Substitutions in a minibinder against a Rhizobium response regulator

The target was a two-component system response regulator from Rhizobium, possibly a single domain of the protein. Its binding site was a stretch of helices and loops where hydrophobic side chains lay among polar and charged ones.

Target sequence: MQPTDLQHDTHLPTISIVDDDAALRLSLVDLFESLEIRAMPYGSGDDFLSRADLGKAGCVLLDIHMPGMNGLDIQKQLAAIECMLPIVFMTDDATVPMSVQAMKRGASDFLLKPLDRPALVGATDRAIQLNAAKRAAAVEREITISAIRTLTPREREVMRHVAMGRLNKQIAHELAVSEMMIKIHRSRMMRKMHVGSLAELVKKLDMASKEYDVYL

Starting binder, 66 residues: MSRRRREAERRLRALGLRPEARRVGDRVEGRTLLGKVLPLDEETARESPLLARTMEQVEVILEEER

Here is the predicted structure of the unmutated complex.
Amino acid sequence: MQPTDLQHDTHLPTISIVDDDAALRLSLVDLFESLEIRAMPYGSGDDFLSRADLGKAGCVLLDIHMPGMNGLDIQKQLAAIECMLPIVFMTDDATVPMSVQAMKRGASDFLLKPLDRPALVGATDRAIQLNAAKRAAAVEREITISAIRTLTPREREVMRHVAMGRLNKQIAHELAVSEMMIKIHRSRMMRKMHVGSLAELVKKLDMASKEYDVYL
Amino acid sequence: MSRRRREAERRLRALGLRPEARRVGDRVEGRTLLGKVLPLDEETARESPLLARTMEQVEVILEEER
């Protein structure tokens, strides 16, 4: 298996179930396993934060009211490291301010106990799909960054000017080389970047620079 | 690669972070899974247990780079 081909092992989503109610945890594990979705139970926030693999695909189904570290505390901890796992909260007591706070902090969904099975499955499915989309975008950015690393220094300089929309004559003047040399460097750069147009190049570079400090 | 460095990289991956570390002046940096810079110092580490764990592993990697 290639290092970048994580789809077979890390694309299989896992639902992390964080709730201090052991009977509920077990019933939720049974439910998701009957749907052929991997579920991992955690009895506390400390247990979750110390044992969970936060780098794997999936989502977090998270009880708000737990002894010690509550669900909103866990949300804050995950946000501090910009964890990609979407959070679906569950609670037996939802106030308007509490649900607003959770959603303003970026929760994917907020469910009331007793849990309605279709709503629960729908919410976790949407959360898993959001996670998959974010992970796929990260892979595409990594491919672009790897391509940039294959460029020679001259090709990288030419790429910067091309991305700004400069004409070959302008680039040749700026870099003190012939227009023919610019055309050659531009052609090689475009091939190494796997793009066929200026628009494709700009799109890839814009996507890479938003989340990664690589824009030249 | 030493066992200590491999363990630090594994721990960063388990936090959903890239196994990357960088020193910038008097502070260190990690990287989120999406590649965003995650600045780390003792003040931010004091405020978040997950950031403290991140900083610890990032510092191990930097020590092992020689």
């Amino acid at each position: 298996m290639q290092p970048t081909d994580l789809q077979h092992d890390t694309h299989l989503p896992t639902i992390s179930i964080v709730d201090d109610d052991a009977a509920l945890r077990l019933s939720l594990v049974d439910l998701f396993e009957s749907l052929e979705i991997r579920a991992m139970p955690y009895g506390s926030g400390d247990d979750f934060l110390s044992r969970a693999d936060l780098g794997k695909a999936g989502c977090v189904l998270l009880d708000i009211h737990m002894p010690g570290m509550n669900g909103l505390d866990i949300q804050k901890q995950l946000a501090a490291i910009e964890c990609m796992l979407p959070i679906v909260f569950m609670t037996d007591d939802a106030t308007v301010p509490m649900s607003v706070q959770a959603m303003k902090r970026g929760a994917s969904d907020f469910l009331l106990k007793p849990l309605d099975r279709p709503a629960l499955v729908g919410a976790t499915d949407r959360a898993i799909q959001l996670n998959a989309a974010k992970r796929a975008a990260a892979v595409e950015r990594e491919i672009t960054i790897s391509a940039i690393r294959t460029l020679t220094p001259r090709e990288r300089e030419v790429m910067r000017h091309v991305a700004m929309g400069r004409l070959n004559k302008q680039i040749a003047h700026e870099l003190a080389v012939s227009e023919m040399m610019i055309k050659i460097h531009r052609s090689r750069m475009m091939r190494k970047m796997h793009v066929g147009s200026l628009a494709e190049l700009v799109k890839k570079l814009d996507m890479a620079s938003k989340e990664y400090d690589v824009y030249l | 690669m030493s066992r200590r460095r491999r363990e630090a990289e594994r721990r960063l991956r388990a936090l959903g972070l890239r196994p990357e570390a960088r020193r910038v002046g008097d502070r260190v940096e990690g990287r989120t899974l999406l590649g965003k810079v995650l600045p780390l110092d003792e003040e931010t580490a004091r405020e978040s247990p997950l950031l403290a764990r991140t900083m610890e592993q990032v510092e191990v990697i930097l020590e092992e780079e020689r």

All structures and outcomes described here were computed, and none was measured. In the starting model, Leu50 in the binder's third helix rested against target Leu49, Gln77, Leu78 and Ile81. Binder Arg18 and Lys36 formed salt bridges with target Glu142 and Glu82, respectively. Each variant was built by substitution in the current lead, the best binder so far, and compared with it.

E20F/L34R changed two binder loop residues. Glu20 had no steady contact, while Leu34 lay against target Met84 and Ala138. The sequence containing both was predicted to bind more tightly and became the lead. Phe20 made no lasting contact, Arg34 sat near the like-charged target Arg141, and binder Thr32 gained a hydrogen bond to target Glu82. That bond may have helped, but the substituted residues' own contacts did not explain the gain.

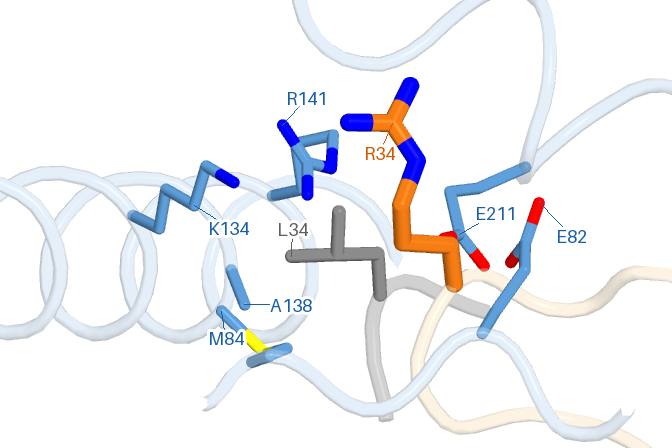
L34R near target Met84, Ala138 and Arg141, with the old side chain gray, the new one orange and target residues blue. These views use one predicted model apiece and draw its polar contacts as dashes; the text goes by what most predictions agree on, which may be fewer bonds.

A14L/R31V/R53M spanned the binder's first helix, second strand and third helix. Ala14 had made backbone hydrogen bonds with target Leu54 and Gly55, Arg31 had grazed target Val214, and Arg53 had hydrogen-bonded to the backbone of target Leu49. The binder ended up with far worse predicted binding. It could not be placed reliably on the target, perhaps because leucine crowded the close backbone approach or methionine lacked arginine's polar tip.

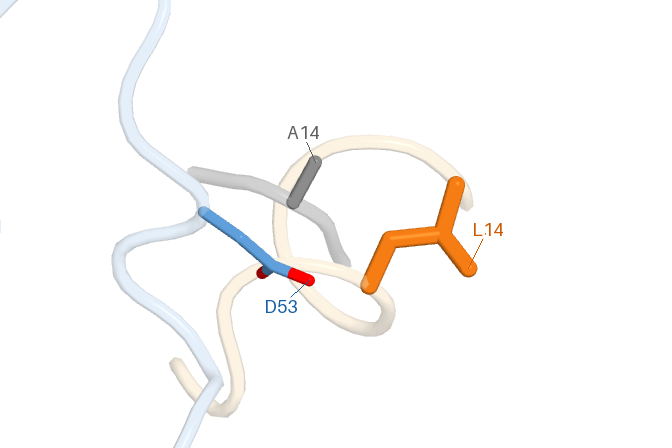
A14L beside target Asp53.

In R10H/L33R/L51K, the binder's helical Arg10 had lacked a steady partner, loop residue Leu33 had touched target Met84, and helical Leu51 had touched target Ala80. The variant greatly reduced modelled binding. The binder shifted, Arg33 only brushed target Glu82, and the links to target Leu54 and Glu142 broke. Placing charges at two nonpolar contacts may have dislodged it.

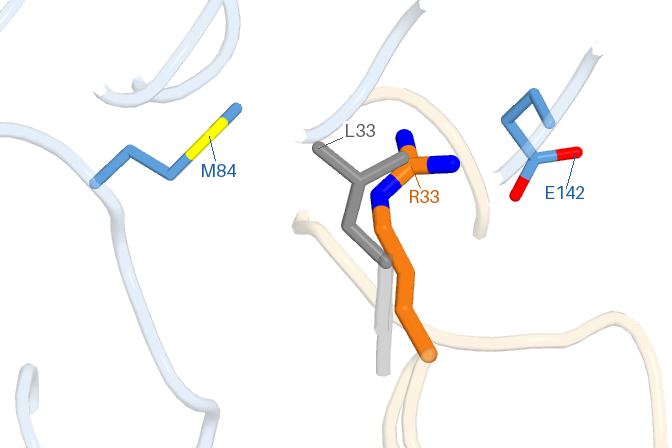
L33R with target Met84 and Glu142.

A14L/R31V/R53Q revisited the binder residues that met target Leu54, Gly55, Val214 and Leu49. Bearing these substitutions, the binder was predicted to bind far less strongly. Again no reliable placement emerged. Polar glutamine did not rescue the combination, though the responsible substitution remained unidentified.

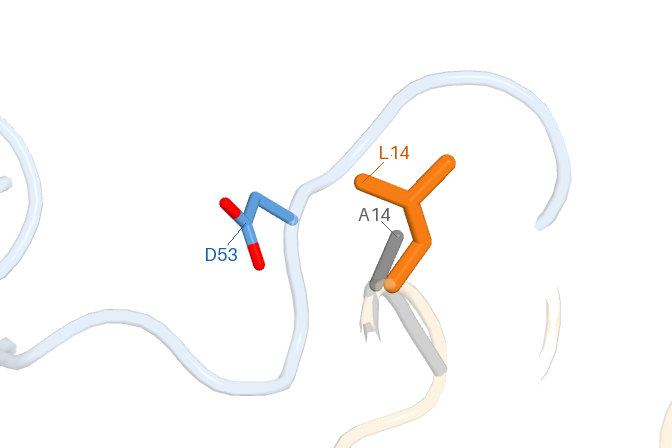
A14L and target Asp53.

A14S/L15F/T54I altered the binder's first and third helices. Ala14 had paired with the target backbone, Leu15 had lightly touched target Leu54, Gly55 and Ile81, and Thr54 had no steady contact. The set appeared to improve computed binding and was carried forward. Ser14 kept the backbone bonds, Phe15 also reached target Leu49, and binder Ile54 and Thr32 met target Ile81, the former only lightly. Larger nonpolar side chains may have covered this hydrophobic patch better.

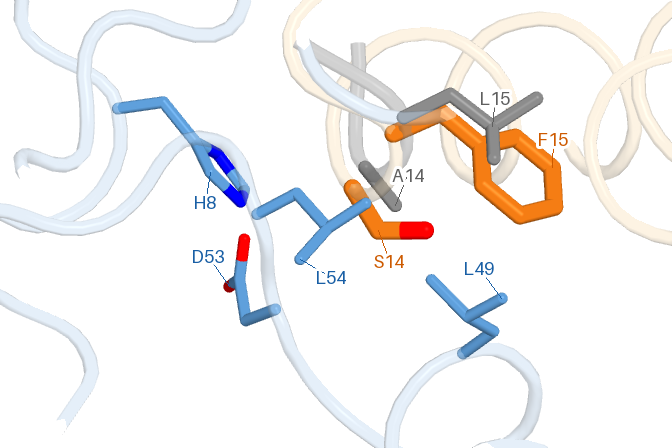
A14S/L15F near target Leu49, Asp53 and Leu54.

G16S/R34M replaced binder loop residues Gly16, which had skimmed target Leu54 and Gly55, and Arg34, which had lain against target Arg141. This sequence bound far more loosely in the prediction. Met34 contacted target Glu82 and Arg141, and Ser16 edged toward target Met84, but the binder moved. Losing glycine's flexibility may have outweighed any relief of charge repulsion.

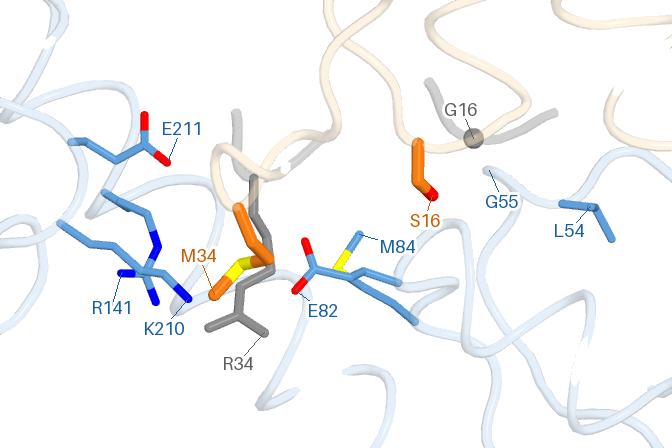
G16S/R34M with target Leu54, Gly55, Glu82 and Arg141.

R18E/L50M changed binder loop residue Arg18, salt-bridged to target Glu142, and Leu50, seated against target Leu54, Gln77 and Ile81. The modelled binder ended up binding worse. Glu18 put a negative charge beside target Glu142, a likely penalty, and Met50 lacked leucine's backbone hydrogen bond to target Gln77.

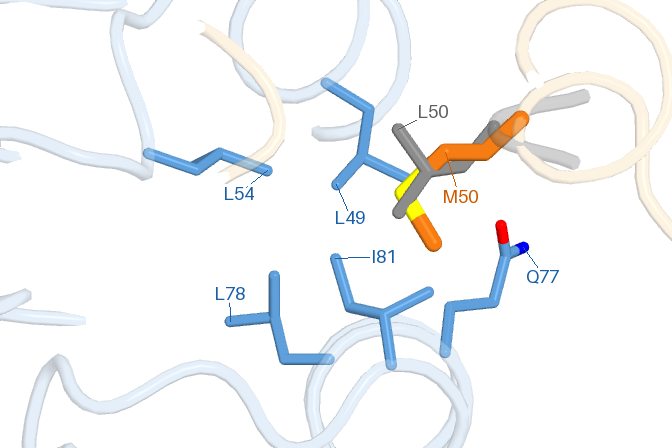
L50M among target Leu54, Gln77 and Ile81.

F15I/R18I replaced binder Phe15, at the edge of the hydrophobic patch, and Arg18, which had touched target Met1, Glu142 and Tyr212. Relative to the current lead, it reduced predicted binding. Ile18 found no steady partner, Ile15 fell short of target Leu49, and the binder shifted. The missing salt bridge was again a plausible cause.

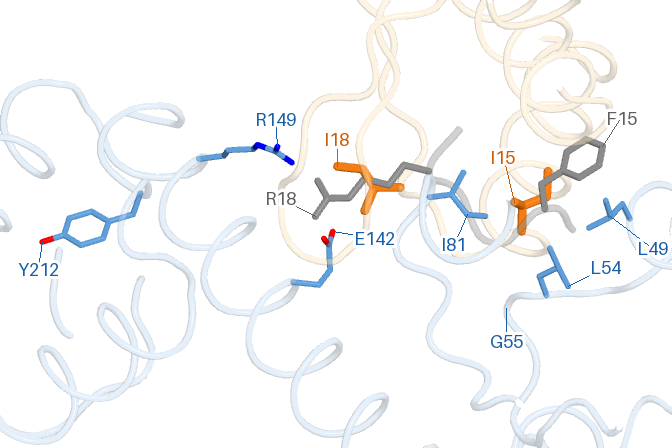
F15I/R18I with target Leu49, Ile81, Glu142 and Tyr212.

In L33A/P39T, binder Leu33 had rested on target Leu6 and Met84, while Pro39 in the third strand had no steady contact. With these substitutions the binder was predicted to bind more strongly, and it became the lead. Neither new residue held a target contact, so the contacts left the gain unexplained, although the leucine's packing seemed dispensable.

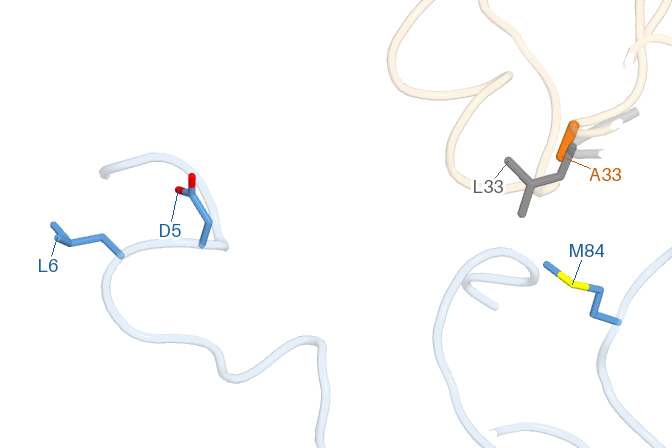
L33A near target Leu6 and Met84.

F15L/R34L restored two starting residues in place of binder Phe15, by the hydrophobic patch, and Arg34, near target Arg141. The pair appeared to impair modelled binding. Leu34 leaned on target Glu82, Leu15 no longer reached target Leu49 or Gly55, and binder Arg53 traded its salt bridge with target Asp46 for hydrogen bonds to the target backbone. These losses may have outweighed a new bridge from binder Arg18 to target Glu211.

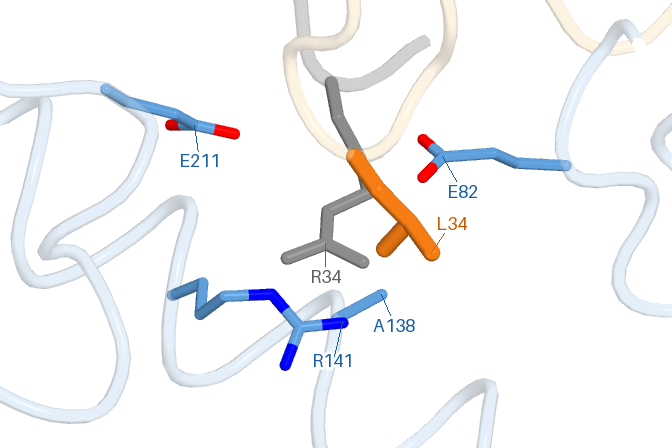
R34L with target Glu82, Arg141 and Glu211.

R11K/S14A lay in the binder's first helix, where Arg11 had no steady partner and Ser14 had a backbone bond with target Leu54. The resulting sequence was predicted to bind more loosely. Lys11 stayed unengaged and Ala14 bonded to both target Leu54 and Gly55, so the contacts offered no explanation.

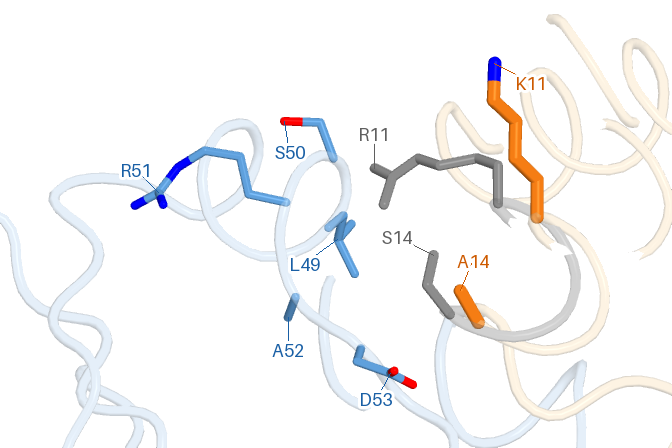
R11K/S14A near target Ser50, Ala52 and Asp53.

R11L/T32L changed binder Arg11 again, along with second-strand Thr32, which had touched target Ile81 and hydrogen-bonded to target Glu82. Computed binding ended up worse. The binder sat differently, with Leu11 on target His11 and Leu32 on target Glu140. Threonine's small size and hydroxyl may have helped fix the earlier orientation.

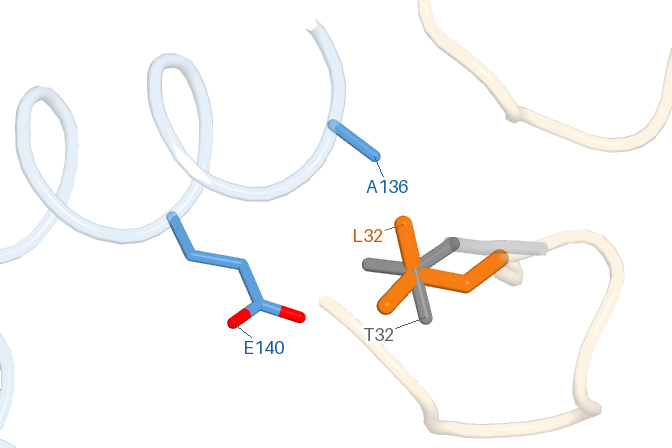
T32L with target Ala136 and Glu140, the lead overlaid on the variant's pose.

R11H/T32Y replaced the same unengaged arginine and the same threonine beside target Ile81 and Glu82. This variant sharply reduced predicted binding. The binder again relocated, its His11 meeting target His11 and its Tyr32 meeting target Ala136 and Glu140. Bulk at position 32 seemed unsuitable, although position 11 had changed both times.

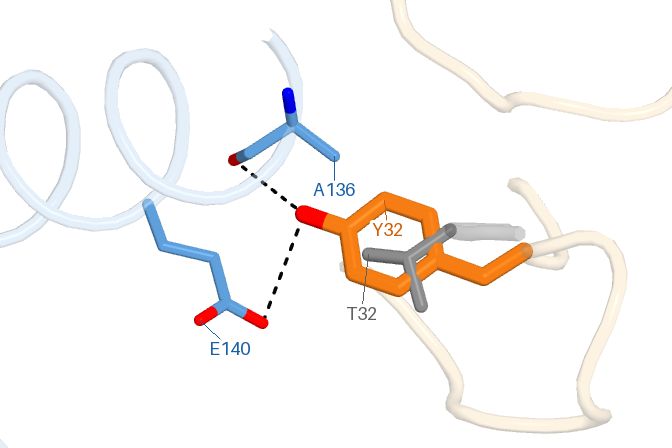
T32Y with target Ala136 and Glu140, the lead overlaid on the variant's pose.

S14A/R34L/I54T reverted binder residues that had, respectively, bonded to target Leu54, neighboured target Arg141 and grazed target Ile81. Bearing these reversions, the binder bound far less strongly in the model. Ala14 kept its bond, Leu34 made only glancing contacts, Thr54 made no steady ones, and binder Arg53 lost target Asp46. Both variants containing R34L lost that bridge, suggesting an indirect effect on how the binder was seated.

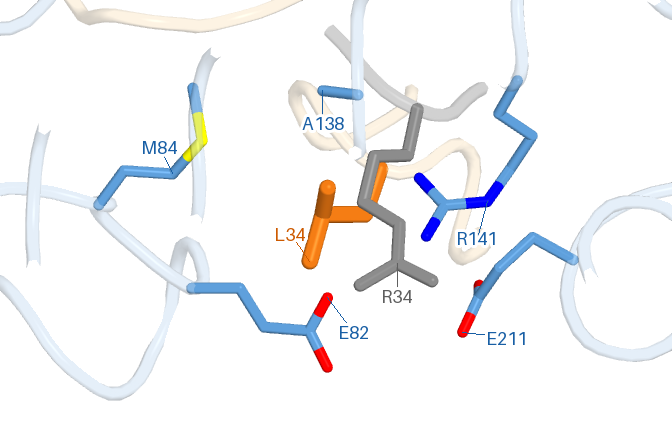
R34L among target Glu82, Met84, Ala138 and Arg141.

G16N/P49Q/L50H changed binder Gly16, beside target Leu54 and Gly55, and two third-helix residues: Pro49, on target Met69, and Leu50, on target Leu49, Gln77 and Ile81. The set appeared to impair predicted binding severely. No dependable complex emerged, possibly because polar side chains suited the hydrophobic patch poorly or the loop needed glycine.

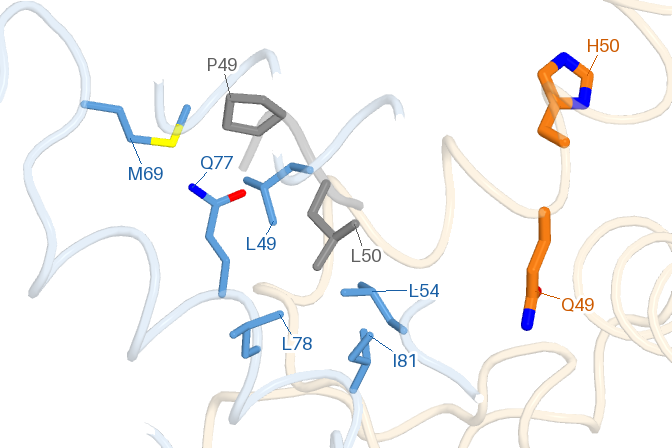
P49Q/L50H overlaid on the lead's pose, with target Leu49, Met69, Gln77 and Ile81.

P49N/L50F/R53T altered the same two helix contacts plus binder Arg53, which had bridged to target Asp46 and touched target Ser50. This sequence was predicted to bind far more loosely. Phe50 still occupied the patch, though without the backbone bond to target Gln77, while Asn49 and Thr53 had no steady partners. Aromatic packing probably could not offset those losses.

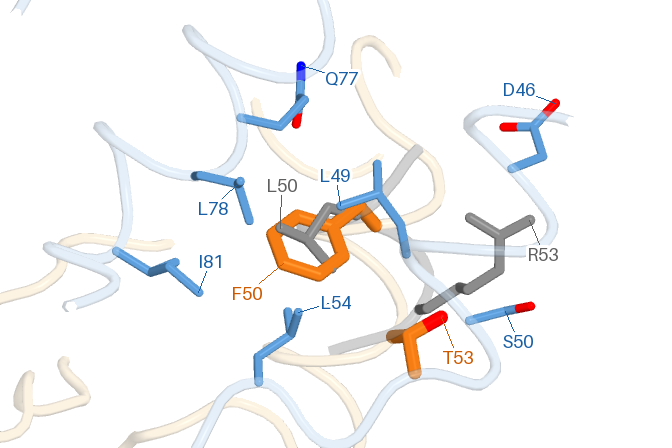
L50F/R53T with target Asp46, Leu49, Gln77 and Ile81.

L50I/R53M replaced binder Leu50 on the hydrophobic patch and Arg53 opposite target Asp46. The binder ended up binding worse in the prediction. Ile50 kept target Gln77 and Ile81 but lost target Leu49, and Met53 lay against target Leu49 and Ser50 without a salt bridge. Both leucine's shape and arginine's charge may have mattered.

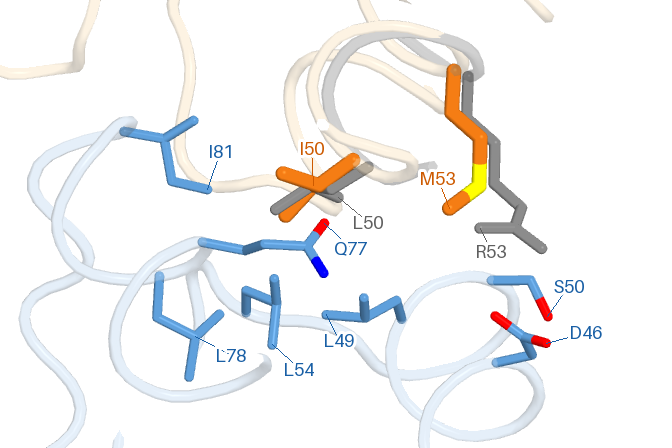
L50I/R53M with target Asp46, Leu49, Ser50 and Ile81.

The best design overall carried A14S/L15F/E20F/L33A/L34R/P39T/T54I. It was predicted to bind far better than the starting binder, and its interface was modelled with confidence.

Final sequence: MSRRRREAERRLRSFGLRPFARRVGDRVEGRTARGKVLTLDEETARESPLLARIMEQVEVILEEER

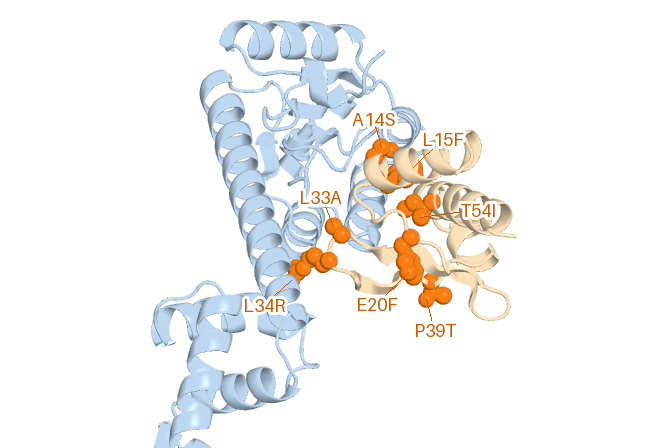
The final complex, with the target pale blue, the binder pale orange and side chains that differ from the start as orange spheres.

The predictions favored a binder that covered the hydrophobic patch around target Leu49 and Ile81 and secured its edges with polar contacts. Binder Leu50 was central, supported by Leu38 on target Ile81, Pro49 on target Met69 and Ser48 hydrogen-bonded to target Gln77. They also favored arginines at binder positions 18 and 53, facing target Glu142 and Asp46, a small hydroxyl-bearing residue at 32 for target Glu82, and a small residue at 14, where the backbones met. Binder Ser14, Phe15, Arg34 and Ile54 were worth keeping despite modest side-chain contacts.

The models disfavored bulk at binder positions 14 and 32, replacement of Gly16 or Leu50, loss of either bridging arginine, and positive charges at 33 and 51. Because every variant combined substitutions, these preferences at individual positions remained inferences.